The starting design is an 89-residue helical minibinder that lies against the ATP-cone domain of NrdR, a transcriptional repressor from Desulfatibacillum aliphaticivorans. Every structure and outcome described here is computed, not measured in an assay.

Target sequence: LVIIKKDGRREVFNGEKVRAGMLRACEKRNISVHVIDEFIEQLERDLRETGEKEVPSHQVGEAIMNKLHELDDVAYVRFASVYREFKHVND

Starting design: MKEFIKKLLEAANDDADAALKDKDITKKQYKKFKKQIKETEKLNSKAKTEDEKSSVLALAKSVLGAIMLIKFDALWNKLAGITAEEFMN

This is the structural model for those sequences.
């Protein structure tokens, strides 16, 4: 699974970076690590099942944002404050 | 809305404390963030109109966001030698 960065670079999907970011956003929130791990595993499966060889990085970012918004509004704002700084996509 | 702003400011306090402990911010930066948080808390307690509440929410998001940018930079730099900007893009 390959991620296309904003500058056109290609990078293999790295669940550890995603996990670290989501856990940082969820610090001191009542959110199980298991929930984060299950989300990341499902995200990777879903992206592979689309049949696309390459996935744009913003699609991954939006999926993370949507999941955090579902889980906890503070975690969402923590992540969104940084994500939106660079993308100008959402609240 | 006032309760959500309180949650954001509590998180900002915790995140600033952690950033100082981890040495991701200086004592000068820490004092500046704590002052901004306290000022925003006072504004939240006084806000009555929807415009005032929206302004306070924006301030809370701004101070939390500034702290979180530093914390995410530190996180991904240690993990993979990249910035938060490199990760998000």
């Amino acid at each position: 699974l390959v991620i296309i960065k904003k500058d056109g670079r290609r990078e293999v999907f790295n669940g550890e970076k995603v996990r670290a970011g989501m856990l940082r956003a969820c610090e001191k929130r009542n959110i199980s690590v298991h929930v984060i791990d299950e989300f990341i595993e499902q995200l990777e499966r879903d992206l592979r099942e689309t049949g696309e060889k390459e996935v744009p990085s913003h699609q991954v970012g939006e999926a993370i944002m949507n999941k955090l918004h579902e889980l906890d509004d503070v975690a969402y704002v923590r992540f969104a404050s940084v994500y939106r700084e660079f993308k100008h996509v959402n609240d | 809305m006032k309760e959500f702003i309180k949650k954001l400011l509590e998180a900002a306090n915790d995140d600033a404390d952690a950033a100082l402990k981890d040495k991701d911010i200086t004592k000068k930066q820490y004092k500046k963030f704590k002052k901004q948080i306290k000022e925003t808390e006072k504004l939240n307690s006084k806000a009555k109109t929807e415009d005032e509440k929206s302004s306070v929410l924006a301030l809370a998001k701004s101070v939390l966001g500034a702290i979180m940018l530093i914390k995410f930079d530190a996180l991904w730099n240690k993990l993979a030698g990249i910035t938060a900007e490199e990760f998000m893009n």

The binder's third helix runs across the target's Lys17, Gly21 and Arg24, with its Phe72 reaching target Phe79 and Val82. The first helix meets target Asp73, Val74, Val77 and Arg78, while the fourth helix and tail extend to target Tyr83, Lys5 and Lys6. Each variant makes replacements in the binder and is compared with the working design, the best so far.

Replacing Asp15 with Glu, in the first helix, pushes predicted binding sharply downward. Both acids form a salt bridge with target Arg78 and sit near the like charge of target Glu27, and elsewhere only binder Leu79's contact with target Lys17 disappears. The contacts do not explain so large a loss.

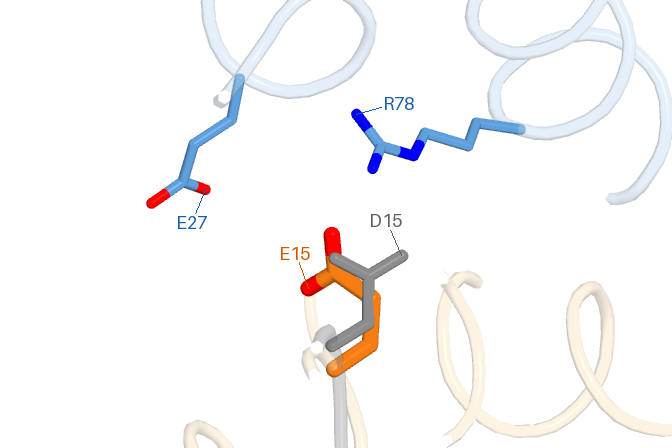
Asp15 to Glu beside target Glu27 and Arg78, with the old side chain gray, the new one orange and the target's residues blue. Only one of the repeated predictions is pictured each time, with dashes for its possible hydrogen bonds; the description keeps to bonds found in a majority of the models.

For Leu75 to Tyr, Glu85 to Ile and Met88 to Trp together, the prediction is weaker binding. In the third helix, Tyr75 keeps the leucine's partners, target Ala20 and Arg24. In the fourth, Ile85 finds target Arg84, and Trp88 adds target Val18 and Ile64 to the methionine's contacts. However, binder Phe4 loses target Val77 and binder Met68 loses target Arg24, so the added bulk may disturb the fit elsewhere.

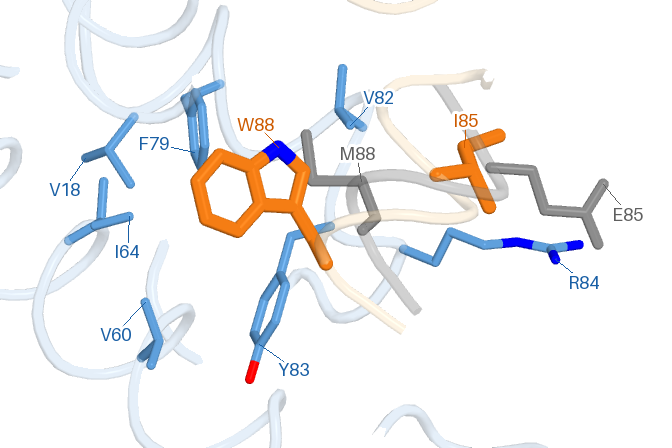
Met88 to Trp and Glu85 to Ile, with target residues including Val18, Ile64, Phe79, Tyr83 and Arg84.

According to the model, Met88 to Phe alone likely enhances binding. The ring keeps the methionine's contacts with target Phe79, Val82 and Tyr83 and adds target Phe86. A rigid, nonpolar ring plausibly fills this largely aromatic patch better than a flexible chain does. This variant becomes the working design.

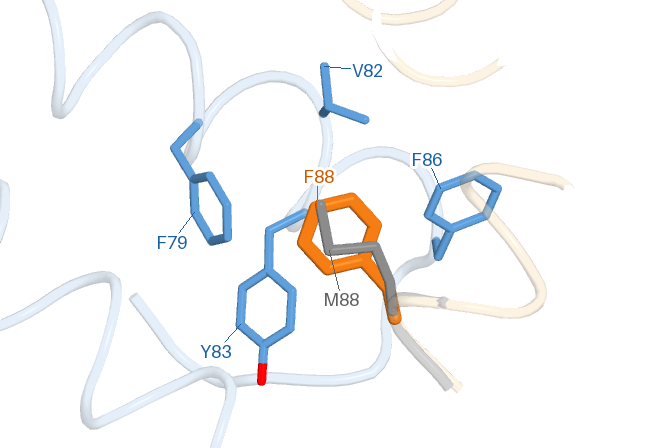
Met88 to Phe among target Phe79, Val82, Tyr83 and Phe86.

Leu75 to Tyr with Leu79 to Gln is predicted to reduce affinity greatly. Tyr75 again touches target Ala20 and Arg24, but Gln79 gives up the leucine's hold on target Lys17. Binder Met68 loses its contact with target Arg24, and binder Lys71 its backbone hydrogen bond there. Both Tyr75 variants part Met68 from that arginine, which hints at crowding, though neither isolates the tyrosine.

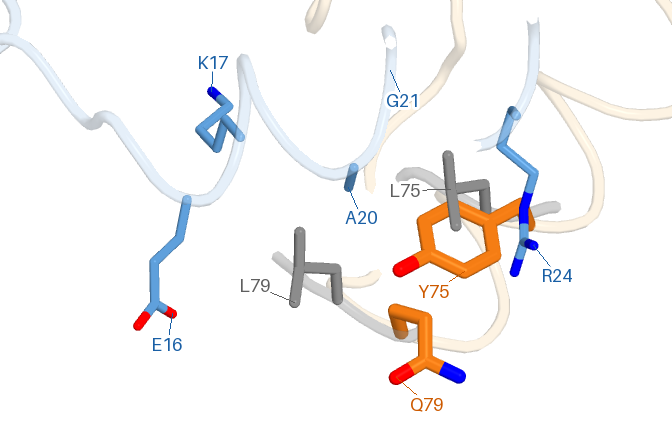
Leu75 to Tyr and Leu79 to Gln near target Lys17, Ala20 and Arg24.

Phe4 to Leu, Lys71 to Arg and Trp76 to Phe together leave predicted binding about where it was. Leu4 keeps target Asp73 but not Val77, and Arg71 reproduces the lysine's contacts, including the salt bridge to target Glu27. Phe76 still rests against target Lys17, but has no donor for the tryptophan's hydrogen bond to that residue's backbone. Such losses appear tolerable in this combination, and the working design stays.

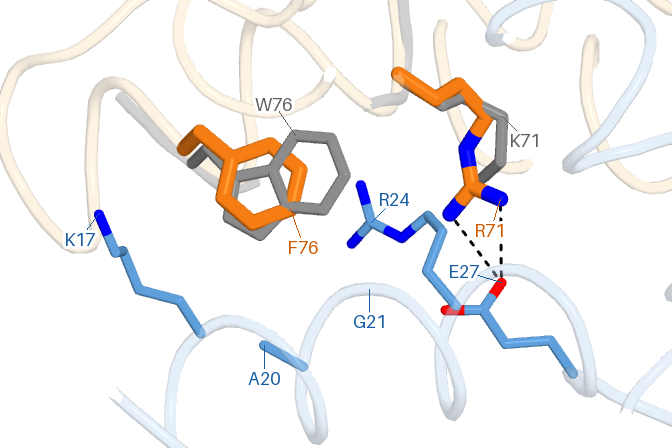
Lys71 to Arg and Trp76 to Phe, with target Lys17, Gly21, Arg24 and Glu27.

With Phe4 to Asn and Leu75 to Thr, modelled binding is far weaker. Asn4 only grazes target Asp73, and Thr75 trades nonpolar contact with target Ala20 and Arg24 for a hydrogen bond to the arginine. The first helix also loses contacts with target Val74 and Lys28. One polar bond seems poor compensation for shrinking two hydrophobic side chains.

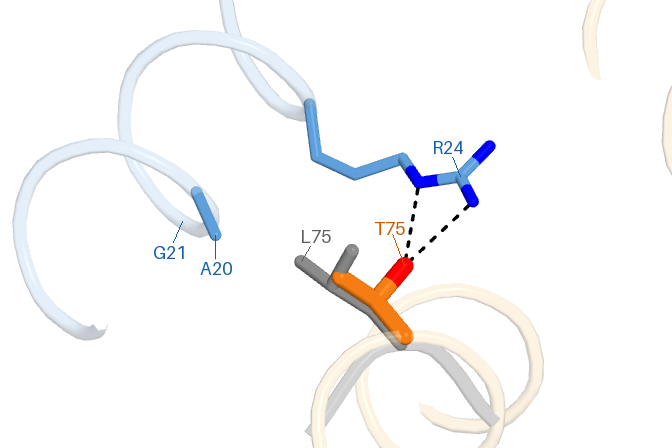
Leu75 to Thr beside target Ala20, Gly21 and Arg24.

Glu86 to Asp, in the fourth helix, likely has little effect on binding in the model. The backbone hydrogen bond to target Lys5 persists, and the shorter acid gains a salt bridge with target Arg9. That pair may earn little because water competes for both charges. The variant is not kept.

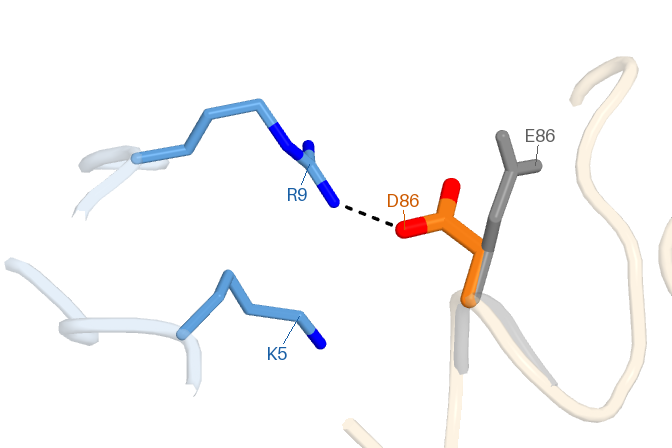
Glu86 to Asp near target Lys5 and Arg9.

Combining Trp76 to Leu, Glu85 to Tyr and Asn89 to Gln greatly lowers predicted affinity. Leu76 has no steady target contact, where tryptophan covered target Lys17 and Gly21. Tyr85 touches target Phe86 as the glutamate did, while the terminal Gln89 keeps a backbone hydrogen bond to target Ser57 but releases target Lys6. Losing the ring at 76 may matter, though the tail changes too.

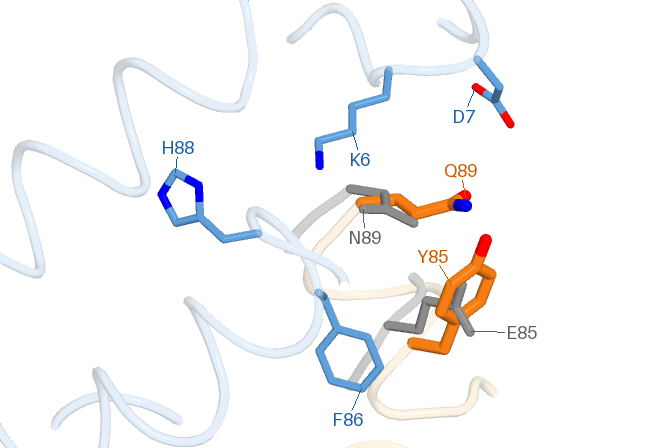
Asn89 to Gln and Glu85 to Tyr, with target Lys6, Asp7, Phe86 and His88.

Leu69 to Asn, Ala80 to Asp and Asn89 to Trp push predicted binding downward. In the third helix, Asn69 exchanges contact with target Val82 and Phe86 for a hydrogen bond to the backbone of target Ser81. Asp80 gains a salt bridge with target Lys17 but approaches target Glu11, and Trp89 gains target Phe86 while losing target Ser57. Binder Phe88 also leaves target Val82, so thinner cover on that valine is one possible cost.

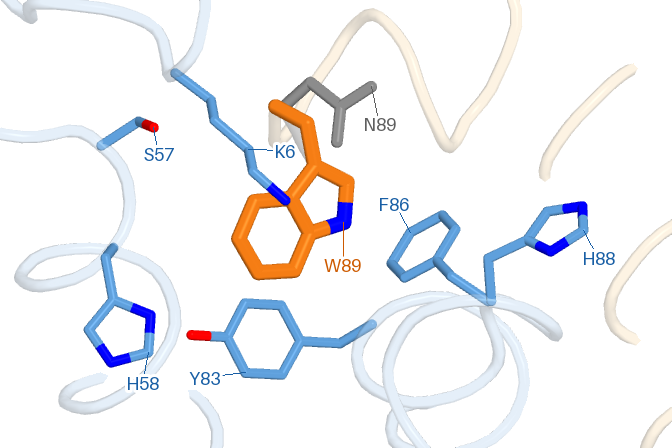
Asn89 to Trp, with target residues including Lys6, Ser57 and Phe86.

For Asp15 to Val, Leu69 to Glu and Phe72 to Lys, the prediction is much weaker binding. The model cannot place this binder reliably, so its new contacts are unknown. The replacements remove the acid paired with target Arg78 and put charges where leucine and phenylalanine covered target Phe79, Val82 and Phe86. Burying charges against such a surface is generally costly.

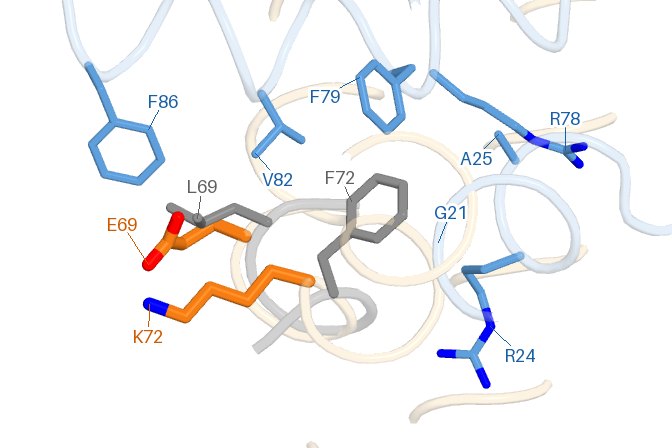
Phe72 to Lys and Leu69 to Glu, laid onto the earlier design's pose, with target residues including Arg24, Phe79, Val82 and Phe86.

By the model's account, Asp14 to Glu, Ala80 to Gln and Asn89 to Tyr likely diminish binding. Glu14 still touches target Lys28 but loses the salt bridge. Gln80 meets target Lys17 as alanine did, yet binder Leu79 and Ile82 both withdraw from it. Tyr89 swaps target Ser57 for target Phe86 and Lys87, a gain that apparently fails to offset the losses.

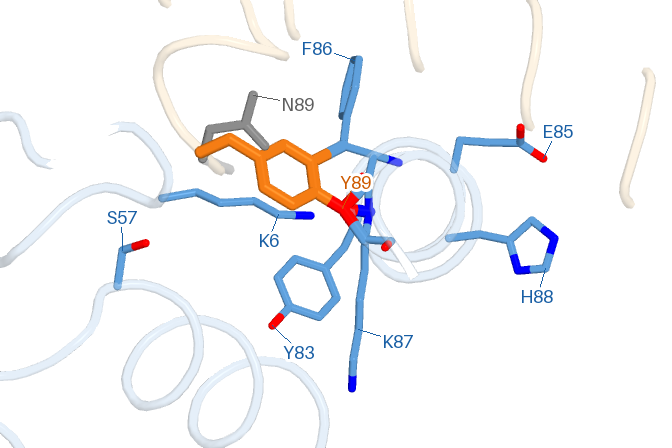
Asn89 to Tyr, with target residues including Lys6, Ser57, Phe86 and Lys87.

Lys71 to Gln, Leu79 to Phe and Phe88 to Tyr make a variant with far lower predicted affinity. Gln71 loses the salt bridge to target Glu27 and scarcely reaches target Arg24. Binder Phe79 extends from target Lys17 to Glu16 and Ala20, but Tyr88 loses target Tyr83 and Phe86. Either the missing charge or a hydroxyl in the aromatic patch could be responsible.

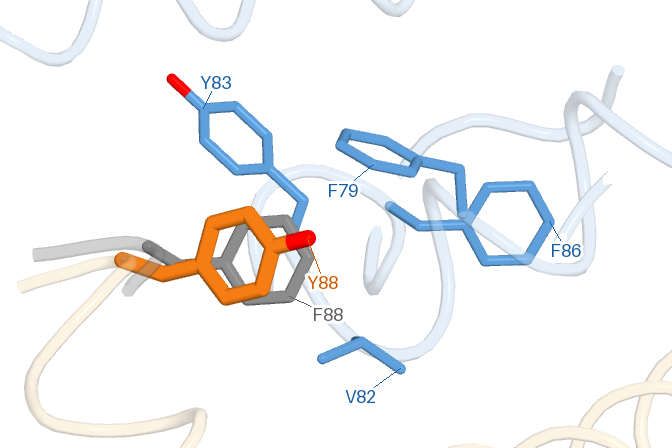
Phe88 to Tyr among target Phe79, Val82, Tyr83 and Phe86.

Phe4 to Tyr, Lys61 to Leu and Asn89 to Asp move predicted binding downward. Tyr4 loses target Val77, and Leu61, in the third helix, only brushes that valine where lysine lay against it. Asp89 leaves target Lys6 and pairs with target Arg9, but close to the like charge of target Asp7. Reduced cover on Val77 and the altered tail may both contribute.

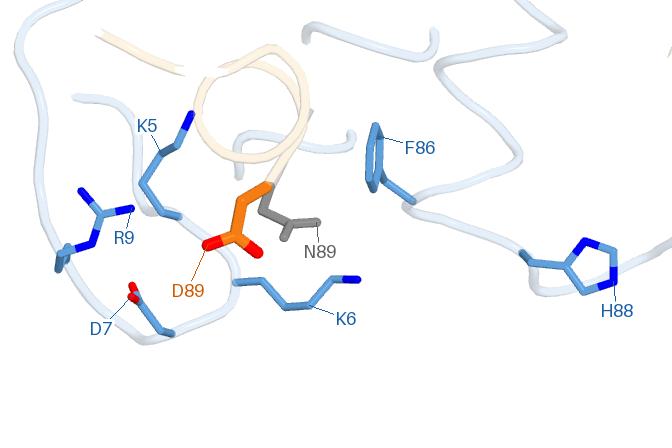
Asn89 to Asp, with target residues including Lys6, Asp7 and Arg9.

With Glu86 to Gln, modelled binding is essentially unchanged, and the working design stays. The hydrogen bond to target Lys5 survives, although binder Asn89 loses its bond to target Ser57. Since position 86 bonds through its backbone, it makes sense that Glu, Asp and Gln perform alike.

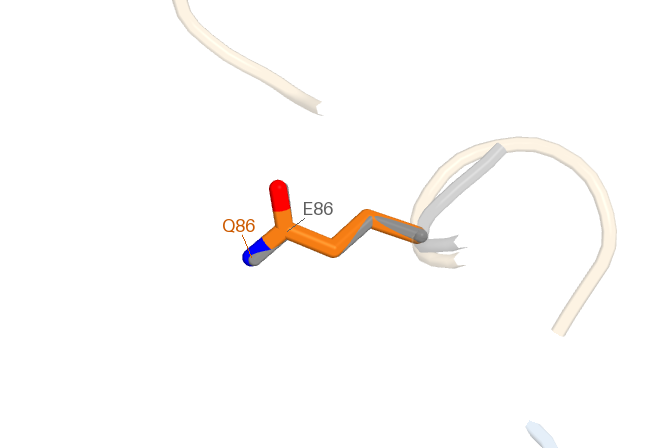
Glu86 to Gln, with no target residue close enough to be drawn.

The model suggests that Trp76 to Tyr with Ile82 to Glu enhances binding. Tyr76 hydrogen-bonds to the backbone of target Gly21 as well as Lys17. In the loop after the third helix, Glu82 keeps the isoleucine's contact with target Lys17 and adds a salt bridge, despite nearby target Glu11. Both plausibly suit a site offering backbone partners and a positive charge, and the pair enters the working design.

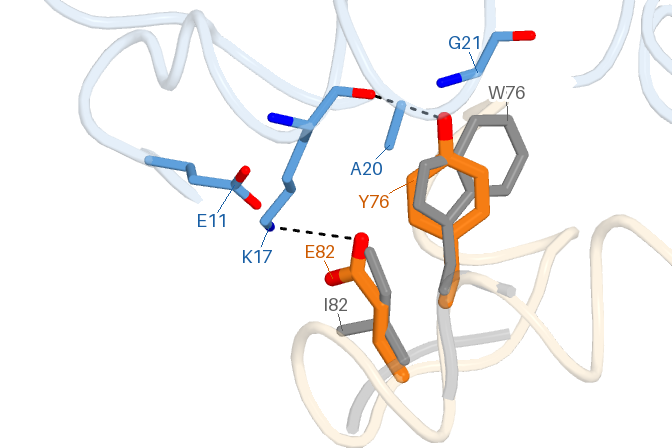
Trp76 to Tyr and Ile82 to Glu, with target Glu11, Lys17, Ala20 and Gly21.

Lys71 to Arg, Ala80 to Phe and Glu86 to Asp together raise predicted affinity. Arg71 and Asp86 preserve their predecessors' contacts. Phe80 spreads over target Glu16, Lys17 and Ala20, where alanine had only a glancing contact with the lysine, while binder Leu79 lets go of that residue. The ring is the likeliest contributor, since the other replacements appeared in neutral variants, but it is never tested alone. All three are carried forward.

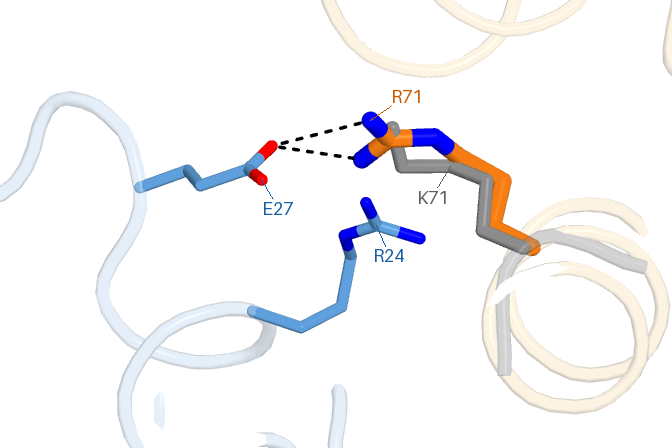
Lys71 to Arg beside target Arg24 and Glu27.

Asp14 to Gln, in the first helix, leaves predicted binding about level and is not kept. Glutamine maintains contact with target Lys28 without the salt bridge, suggesting that this charge pair adds little.

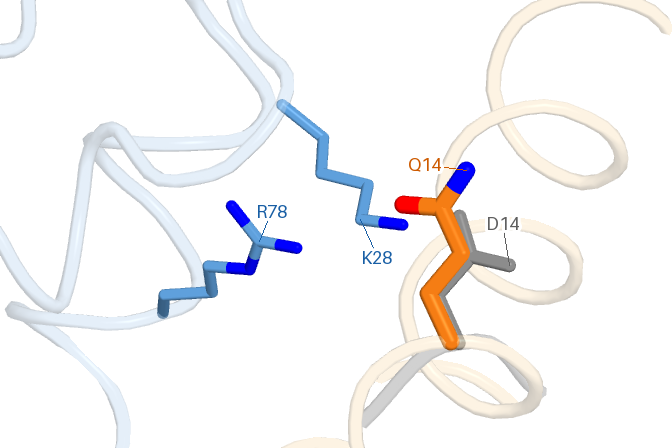
Asp14 to Gln near target Lys28 and Arg78.

The best design overall carries Lys71 to Arg, Trp76 to Tyr, Ala80 to Phe, Ile82 to Glu, Glu86 to Asp and Met88 to Phe. Its interface is confidently modelled, and it is predicted to bind far better than the starting design.

Final design: MKEFIKKLLEAANDDADAALKDKDITKKQYKKFKKQIKETEKLNSKAKTEDEKSSVLALAKSVLGAIMLIRFDALYNKLFGETAEDFFN

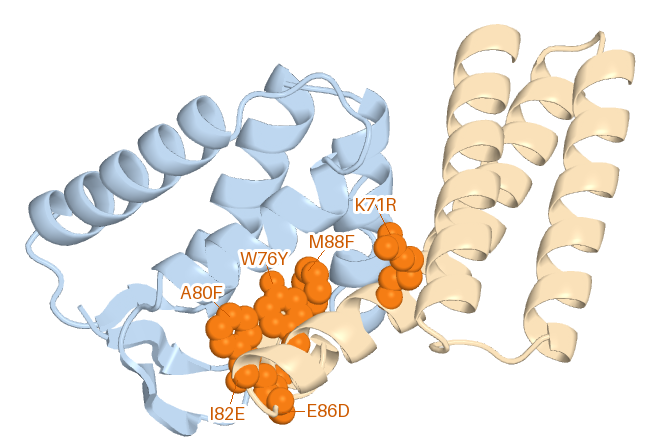
The final complex, with the target pale blue, the binder pale orange and the side chains that differ from the start as orange spheres.

For this target, the predictions favor nonpolar cover of its Phe79, Val82, Tyr83 and Phe86, supplied by binder Leu69, Phe72 and Phe88. Around target Lys17 they favor an aromatic ring at binder position 76, with Tyr76 and Glu82 successful as a pair, and probably Phe80. Near target Arg24, Glu27 and Arg78, they favor binder Leu75, a positive residue at 71 and Asp15. Binder positions 14 and 86 accept the similar polar residues tried singly.

The clearest thing to avoid is lengthening Asp15 to Glu. On evidence from combined replacements only, the predictions also disfavor polar or charged residues at binder positions 4, 69 and 72, Tyr or Thr at 75, Trp or Tyr at 88, and replacing Asn89. An added hydrogen bond or salt bridge is no assurance of better predicted binding, especially when nonpolar contact is given up for it.